A nanobody against thioredoxin domain-containing protein 17

The starting design was a nanobody modelled against thioredoxin domain-containing protein 17 from Rhabditomorpha. Its CDR2 lay along a target helix, and its CDR3 reached between that helix and the neighbouring loops. The structures and the effect of each change were inferred by computation, not measured.

Target sequence: MREVIVEGYDAIRKELTSLSGQVFVLFTGSKVDGKSWCPDCVAAEPVIDSILHGNEGKSLDATFVTCYVGAREYWKDPACPFRTDKDFKLTCVPTLIEVGKKHKRLLDSQAKNASLVKDFFFEDN

Starting nanobody: QLQLVESGGGLVQAGGSMRLSCAASRNIDDYLVGWHRQAPGKQRELVAKIYAYLIEYADSVKGRFTISRDNTKNTVYLQMNSLKVEDTAVYYCAASDGFFGDPYWGQGTQVTVSS

This is the structural model for those sequences.
């Protein structure tokens, strides 16, 4: 997969408007000095990275977008645009979404399950 | 539920202009609407998207094509100028409820550019 990294609400909206084809988005806590404030995001990262950089992940003709949602205080605010925007309506991080598939999301602890992450990327190809 | 009907396709000489229309069966003001095209033997590709104030074009059509909408008519347009033979394709309109919604597709309209 092609990999793209964006930070924040405005950046992900612009990126999603410009992208085409099969697109996956991981919403995750932002990092400070290389460390995320989000324990579940930290736990999911090695699982997702292993699958993304494995043979099947490398060969998939898709785009994988990592979106950093911001600092913990920003994310925890009920007015956070990732939570309130009708498109996103995020309730947790990590959240993995496929663009154009309304019911296709992996939430929180699901994103650290290698079997679920593999099925998420490859089952509908 | 949502129906999209493309129109305005046909035969045009290279260098010519053509406008495609995508008429929606109901209000699509808050929808992400895109024009896609598929040439024979090729994969369907994005041409242009419009979502609120955000507009994006494929590099191959920038400066030649313009996407626009008329919310009073529930219609999205693709103005195609300086047409080239490689623009020959079936053009499809797609609309989704935001970035992650399942797209509704029209049936397509043929555009043929002759030299």
């Amino acid at each position: 997969m092609r990999e793209v990294i964006v930070e924040g609400y405005d950046a992900i909206r612009k990126e999603l408007t410009s992208l085409s084809g099969q697109v996956f988005v991981l919403f995750t806590g932002s990092k400070v000095d290389g460390k995320s404030w989000c324990p579940d995001c930290v736990a999911a990262e090695p699982v997702i990275d292993s699958i993304l950089h494995g043979n099947e992940g490398k060969s998939l003709d898709a785009t994988f977008v990592t979106c950093y949602v911001g600092a913990r205080e920003y994310w925890k605010d009920p007015a956070c645009p990732f939570r309130t925007d009708k498109d996103f309506k995020l309730t947790c991080v990590p959240t993995l979404i496929e663009v154009g598939k309304k019911h296709k999301r992996l939430l929180d602890s699901q994103a650290k399950n290698a079997s679920l992450v593999k099925d998420f990327f490859f089952e509908d190809n | 539920q949502l129906q999209l009907v493309e129109s305005g396709g046909g035969l045009v000489q290279a260098g010519g202009s053509m406008r495609l229309s995508c008429a929606a069966s109901r209000n699509i003001d808050d929808y992400l609407v895109g024009w896609h095209r598929q040439a024979p033997g090729k994969q369907r590709e994005l041409v242009a998207k419009i979502y609120a104030y955000l507009i994006e074009y494929a590099d191959s059509v920038k400066g030649r094509f313009t996407i626009s909408r008329d919310n009073t008519k529930n219609t999205v347009y693709l103005q195609m100028n300086s047409l080239k033979v490689e623009d020959t394709a079936v053009y499809y309109c797609a609309a989704s409820d935001g970035f992650f919604g399942d797209p509704y597709w029209g049936q397509g309209t043929q555009v043929t550019v002759s030299s």

Residues are numbered sequentially along each chain, not by an antibody convention. In the binder's CDR2, Lys49, Tyr53, Leu54 and Glu56 met the target between Arg13 and Leu19, while Tyr51 hydrogen-bonded to target Asp87. In CDR3, Asp97 formed a salt bridge with target Lys86, and Phe99 lay between the helix and target Asp87. Binder Phe100 rested among mostly nonpolar side chains, its backbone paired with target Gly100 and Lys101. This design served as the first lead, and each trial was compared with the current lead.

1. With tryptophan in place of Phe99, binding was predicted to be compromised. The phenylalanine had packed against target Arg13, Leu16, Thr17 and Asp87, whereas the variant could not be placed reliably on the target. The larger indole may have been too bulky for this space.

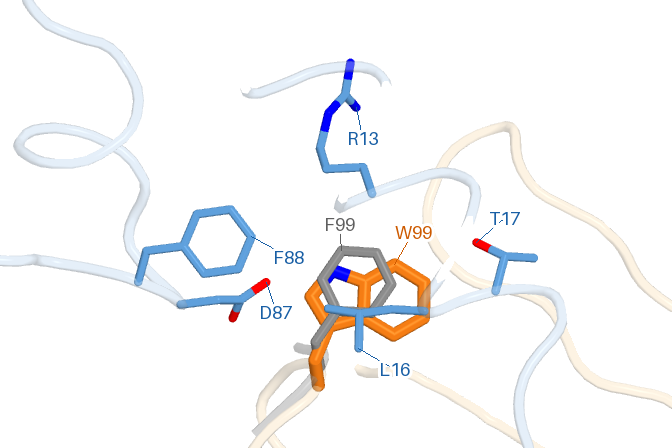
Tryptophan (orange) in place of binder Phe99 (gray), with target Arg13, Leu16, Thr17, Asp87 and Phe88 in blue. These views use one predicted model apiece and draw its polar contacts as dashes; the text goes by what most predictions agree on, which may be fewer bonds.

2. For phenylalanine in place of Tyr51 with proline in place of Phe100, the expected effect on affinity was severely detrimental. No dependable pose emerged. The first change removed the hydroxyl facing target Asp87. The second removed a ring that had touched target Leu16, Phe27, Phe88 and Ile97, along with a backbone NH available for pairing. Either could have contributed.

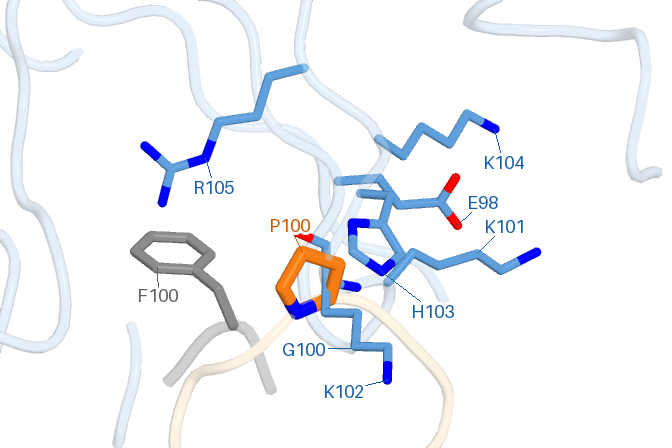
Proline in place of Phe100, laid onto the earlier pose near target Glu98, Gly100, Lys101 and Lys102.

3. When valine was put in place of Lys49 and leucine in place of Asp97, predicted binding fell sharply. The lysine had hydrogen-bonded to the backbone of target Leu16 and Leu19, and the aspartate had paired with target Lys86. Neither nonpolar replacement could offer such bonds, and the variant's placement was uncertain.

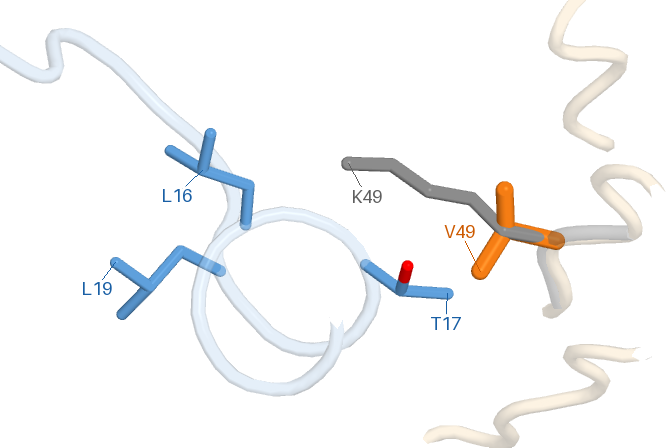
Valine in place of Lys49, laid onto the earlier pose beside target Leu16, Thr17 and Leu19.

4. As for glutamine in place of Asp102, modelled binding improved, and the variant became the current lead. The aspartate had hydrogen-bonded to the backbone of target Lys102. The neutral glutamine only grazed target Gly100, and binder Pro103 lost its packing there, so the contacts did not explain the gain.

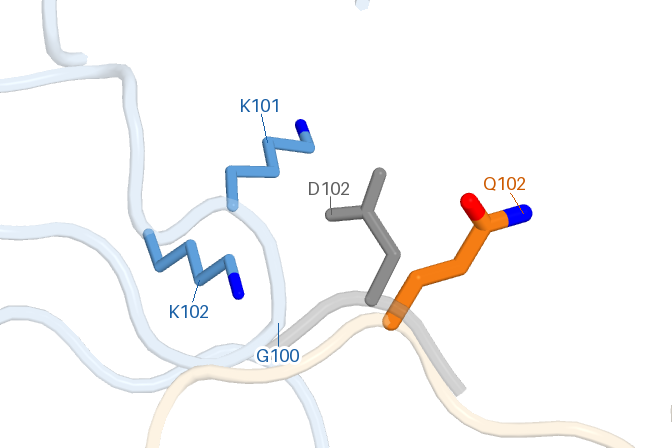
Glutamine in place of Asp102, with target Gly100, Lys101 and Lys102.

5. With asparagine in place of Glu56, binding was predicted to improve, and the change was kept. Both residues lay against target Thr17 and Ser18, so no new contact accounted for the result. A shorter, uncharged side chain may have better suited these small polar neighbours.

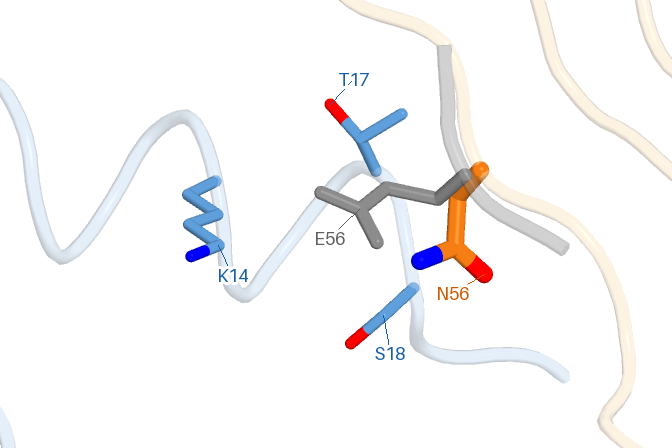
Asparagine in place of Glu56, with target Lys14, Thr17 and Ser18.

6. For threonine in place of Lys49 with glutamine in place of Tyr53, the expected effect on affinity was beneficial, and both were carried forward. The lysine's hydrogen bonds to the backbone of target Leu16 and Leu19 gave way to a threonine bond to the backbone of Thr17, where packing persisted. The glutamine lost the tyrosine's bond to target Arg13 and found no lasting partner. Binder Tyr51 gained a hydrogen bond to target Lys86, and framework Leu46 shifted from target Ser20 to Ser18. Neither change could be credited alone.

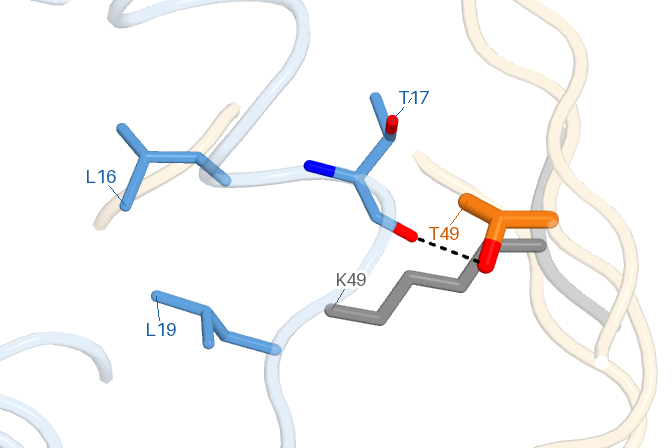
Threonine in place of Lys49, with target Leu16, Thr17 and Leu19.

7. When tyrosine was put in place of both Asp30 and Phe100, predicted binding dropped steeply. The aspartate, in CDR1, had only brushed target Lys86, whereas the phenylalanine had nestled against target Leu16, Phe27, Phe88, Ile97 and Val99. A hydroxyl could be costly in such nonpolar surroundings, but with paired changes and no trustworthy pose, the cause stayed open.

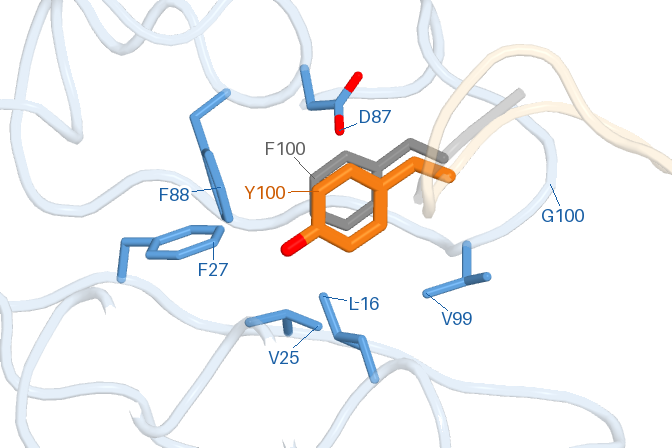
Tyrosine in place of Phe100, laid onto the earlier pose among target Leu16, Phe27, Phe88 and Val99.

8. As for methionine in place of Phe100, modelled binding improved, and this variant became the current lead. Methionine gave up the ring's contacts with target Leu16, Phe27, Phe88 and Val99, but still touched Asp87, Ile97 and Lys102 and kept backbone pairing with Lys101 and Lys102. Binder Phe99 gained packing against target Thr17 and a backbone hydrogen bond to Asp87. The backbone of binder Asp30 now bonded to target Lys86, as Tyr51 ceased to. The flexible thioether chain perhaps let the surrounding loop settle more comfortably.

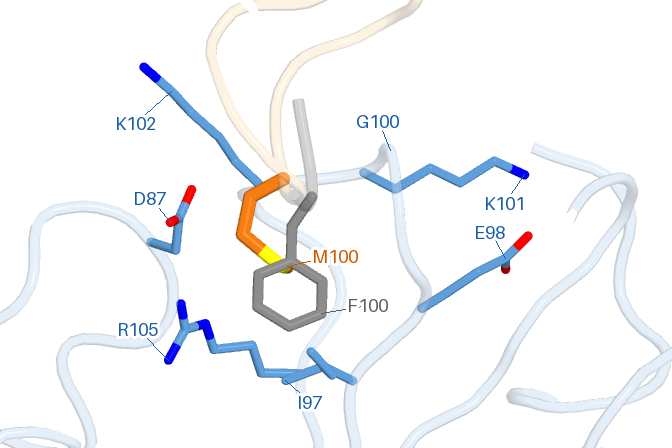
Methionine in place of Phe100, with target Asp87, Ile97, Lys101 and Lys102.

9. With aspartate in place of Leu54 and leucine in place of Met100, binding was predicted to be badly compromised. Position 54 traded packing against target Arg13 and Thr17 for a salt bridge to Arg13. Leu100 kept the backbone pairing but no longer reached target Ile97. Binder Thr49 and Tyr51 also lost packing against target Thr17 and Asp87, respectively. The new charge pair apparently could not offset these losses, though the changes were not tested separately.

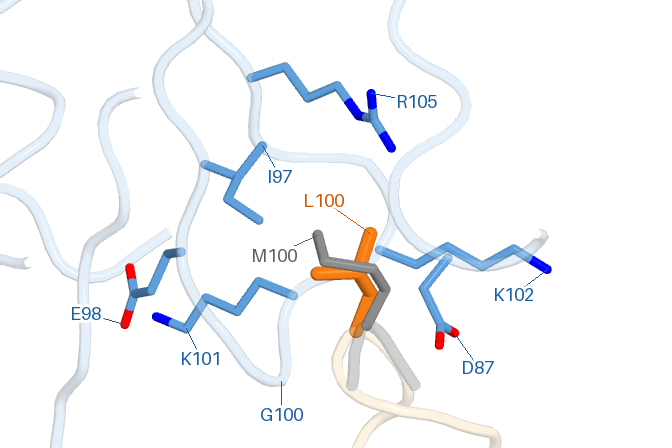
Leucine in place of Met100, with target Asp87, Ile97, Lys101 and Lys102.

10. For leucine in place of binder Gly101, the expected effect on affinity was strongly detrimental. The glycine had scarcely met target Gly100, and the variant had no reliable placement, so contacts offered little explanation. Glycine permits backbone angles that other residues resist, and CDR3 may have needed that freedom.

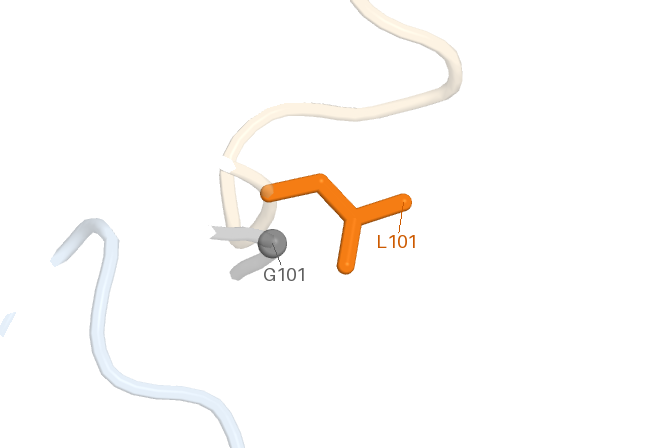
Leucine in place of Gly101, with no target residue near enough to be drawn.

11. When serine was put in place of Asn56, predicted binding stayed about level, and the current lead kept asparagine. Serine preserved the packing against target Thr17 and Ser18 and added a hydrogen bond to Thr17, while binder Leu46 regained target Ser20. Either small, neutral polar residue seemed adequate here.

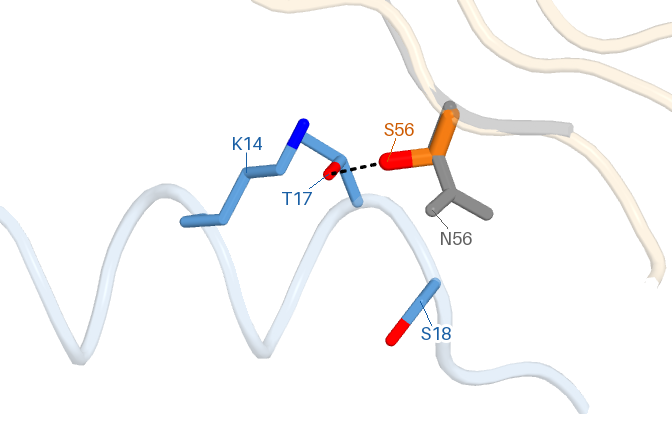
Serine in place of Asn56, with target Lys14, Thr17 and Ser18.

12. As for methionine in place of Phe99, modelled binding suffered greatly. Methionine still touched target Arg13, Leu16 and Asp87, but lost Thr17, Phe88 and the backbone pairing with Gly100. Binder Leu46, Thr49 and Tyr51 also lost packing, although Met100 gained a backbone bond to target Asp87. A flexible chain probably could not fill this space as the flat ring had.

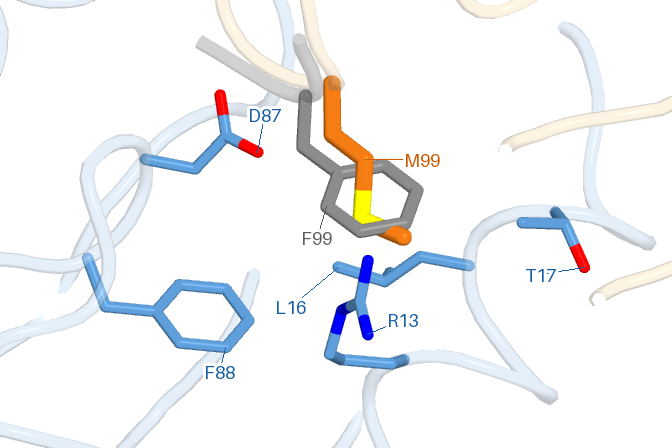
Methionine in place of Phe99, with target Arg13, Leu16, Thr17, Asp87 and Phe88.

13. With glutamate in place of Asp30, binding was predicted to be essentially untouched, and aspartate was retained. Both made a backbone hydrogen bond to target Lys86, an interaction that would depend little on side-chain length.

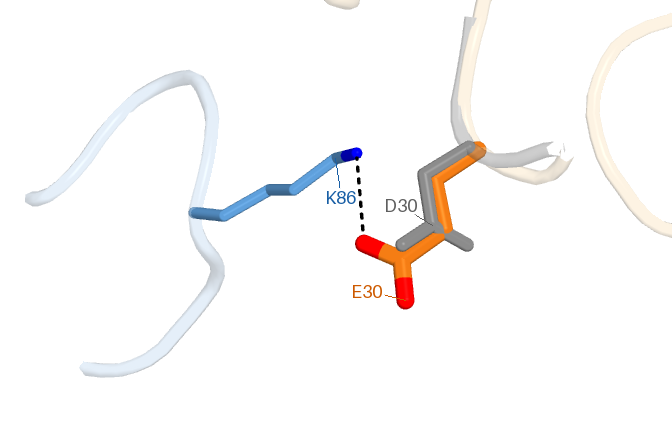
Glutamate in place of Asp30, with target Lys86.

14. For isoleucine in place of Tyr51, the expected effect on affinity was detrimental. The tyrosine had lain against target Lys86 and Asp87 and hydrogen-bonded to the latter, whereas isoleucine merely skimmed target Thr17. Binder Asp30, Thr49 and Phe99 lost contacts too, although Met100 gained a backbone bond to target Asp87. The branched residue seemed to lack the reach and polarity to engage that loop.

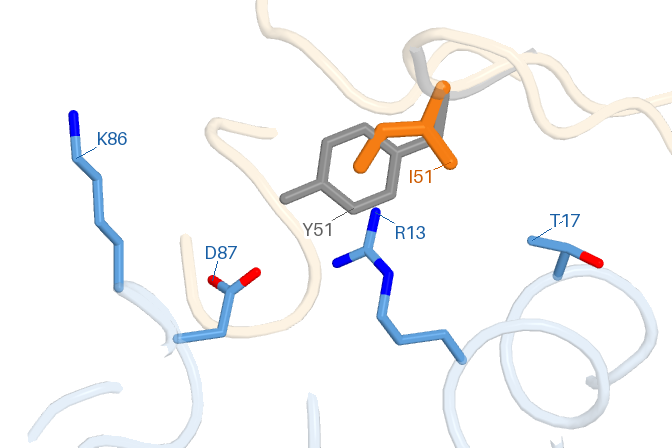
Isoleucine in place of Tyr51, with target Arg13, Thr17, Lys86 and Asp87.

15. When glutamate was put in place of Phe99, predicted binding went far down, and no convincing pose remained. The ring had sat against target Leu16, Phe88 and Asp87. A carboxylate there would probably be costly to bury and be repelled by the aspartate, despite the nearby target Arg13.

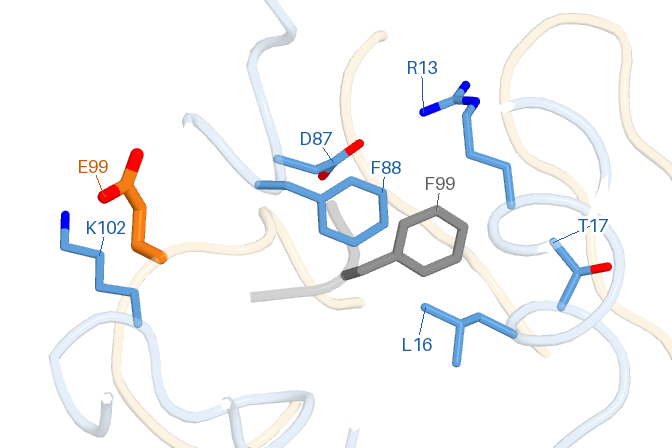
Glutamate in place of Phe99, laid onto the earlier pose among target Arg13, Leu16, Asp87 and Phe88.

16. As for tyrosine in place of Met100, modelled binding suffered heavily. Methionine had fitted against target Asp87, Ile97 and Lys102, while the variant could not be positioned with confidence. Since phenylalanine had been accommodated earlier, the hydroxyl's added length and polarity were a likelier obstacle than the ring alone.

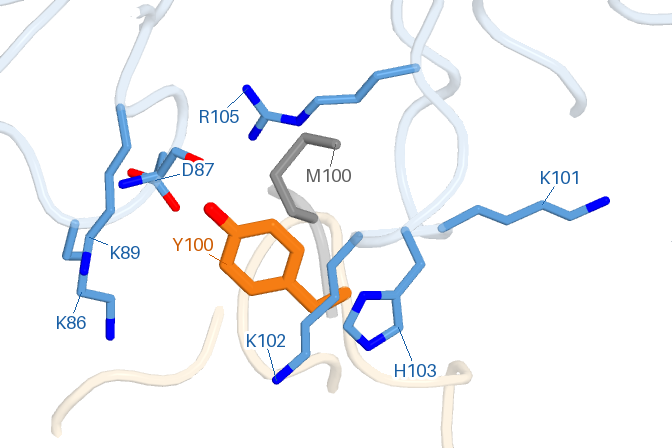
Tyrosine in place of Met100, laid onto the earlier pose near target Asp87, Lys101 and Lys102.

17. With valine in place of Phe99, binding was predicted to be severely weakened. Valine kept the backbone hydrogen bonds and touched target Leu16 and Asp87, but fell short of Arg13, Thr17 and Phe88. Binder Tyr51 left target Asp87 for Arg13 and Thr17, while binder Met100 gained a backbone bond to that aspartate. Nonpolar character without the ring's size and shape appeared insufficient.

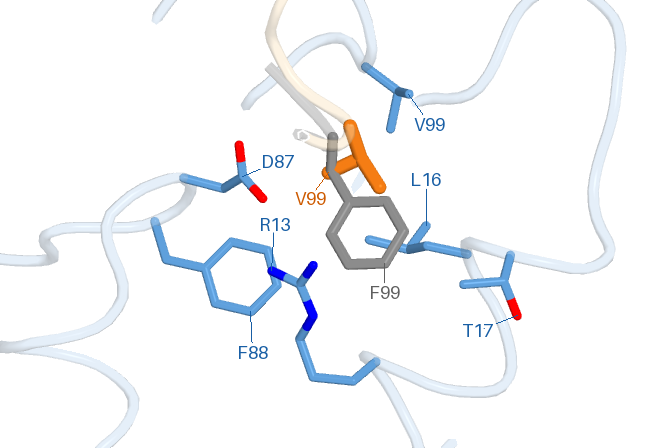
Valine in place of Phe99, with target Arg13, Leu16, Thr17, Asp87 and Phe88.

18. For aspartate in place of Asn56 with glutamate in place of Gly98, the expected effect on affinity was highly detrimental. The asparagine had rested on target Thr17 and Ser18, and the glycine had lightly touched target Lys86 and Asp87. The variant's pose was unresolved. Added negative charge at either site, or crowding in CDR3, could have been responsible.

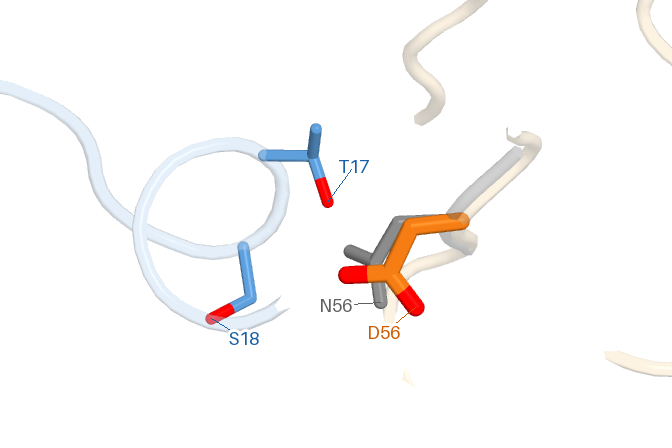
Aspartate in place of Asn56, laid onto the earlier pose beside target Thr17 and Ser18.

19. When phenylalanine alone was put in place of Tyr51, predicted binding went down. Without its hydroxyl, the ring left target Lys86 and Asp87 for Thr17. As with isoleucine, binder Asp30 and Thr49 lost contacts while Met100 gained a backbone bond. This suggested that the hydrogen bond to target Asp87 had held the ring in position. The loss was milder than in trial 2, hinting that proline had added to the harm there, although the leads differed.

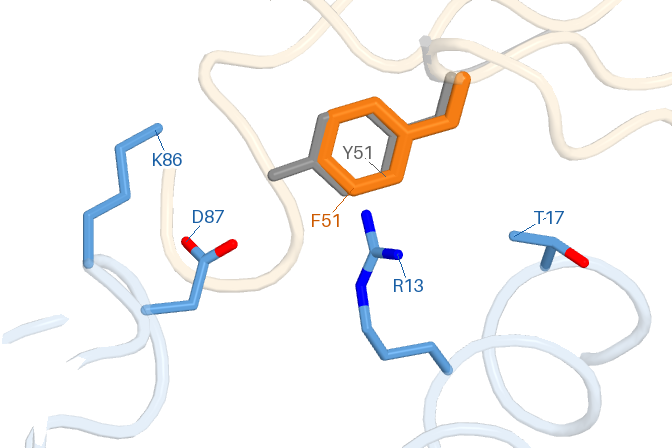
Phenylalanine in place of Tyr51, with target Arg13, Thr17, Lys86 and Asp87.

The best design overall was the lead from trial 8, which differed from the start by Thr49, Gln53, Asn56, Met100 and Gln102. Its predicted binding ranked far above that of the starting design, and its interface was modelled with confidence.

Final nanobody: QLQLVESGGGLVQAGGSMRLSCAASRNIDDYLVGWHRQAPGKQRELVATIYAQLINYADSVKGRFTISRDNTKNTVYLQMNSLKVEDTAVYYCAASDGFMGQPYWGQGTQVTVSS

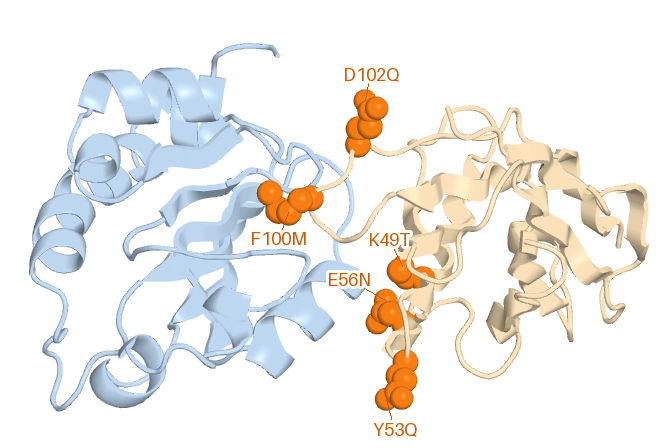
The whole final complex, with the target in pale blue, the binder in pale orange and the side chains that differ from the start as orange spheres.

Against this target, the predictions favored a binder that bridged the helix around Thr17, the loop at Lys86 and Asp87, and the backbone from Gly100 to Lys102. Binder positions 51, 99 and 100 carried the interface. Position 51 preferred tyrosine, with its hydroxyl directed at target Asp87. Position 99 preferred phenylalanine to every larger, smaller, more flexible or acidic residue tried. Position 100 did best with methionine, which reached target Ile97 while its backbone paired with the target's.

Around this core, the predictions favored a small, neutral polar residue at binder position 56, glutamine over aspartate at 102, and Thr49 together with Gln53, while position 30 accepted either acid. They disfavored tyrosine at 100, leucine at 101 and loss of the hydroxyl at 51. Binder Leu54, Asp97 and Gly98 were replaced only in paired changes that fared poorly, so keeping them was prudent but less firmly supported, as was avoiding proline or leucine at 100.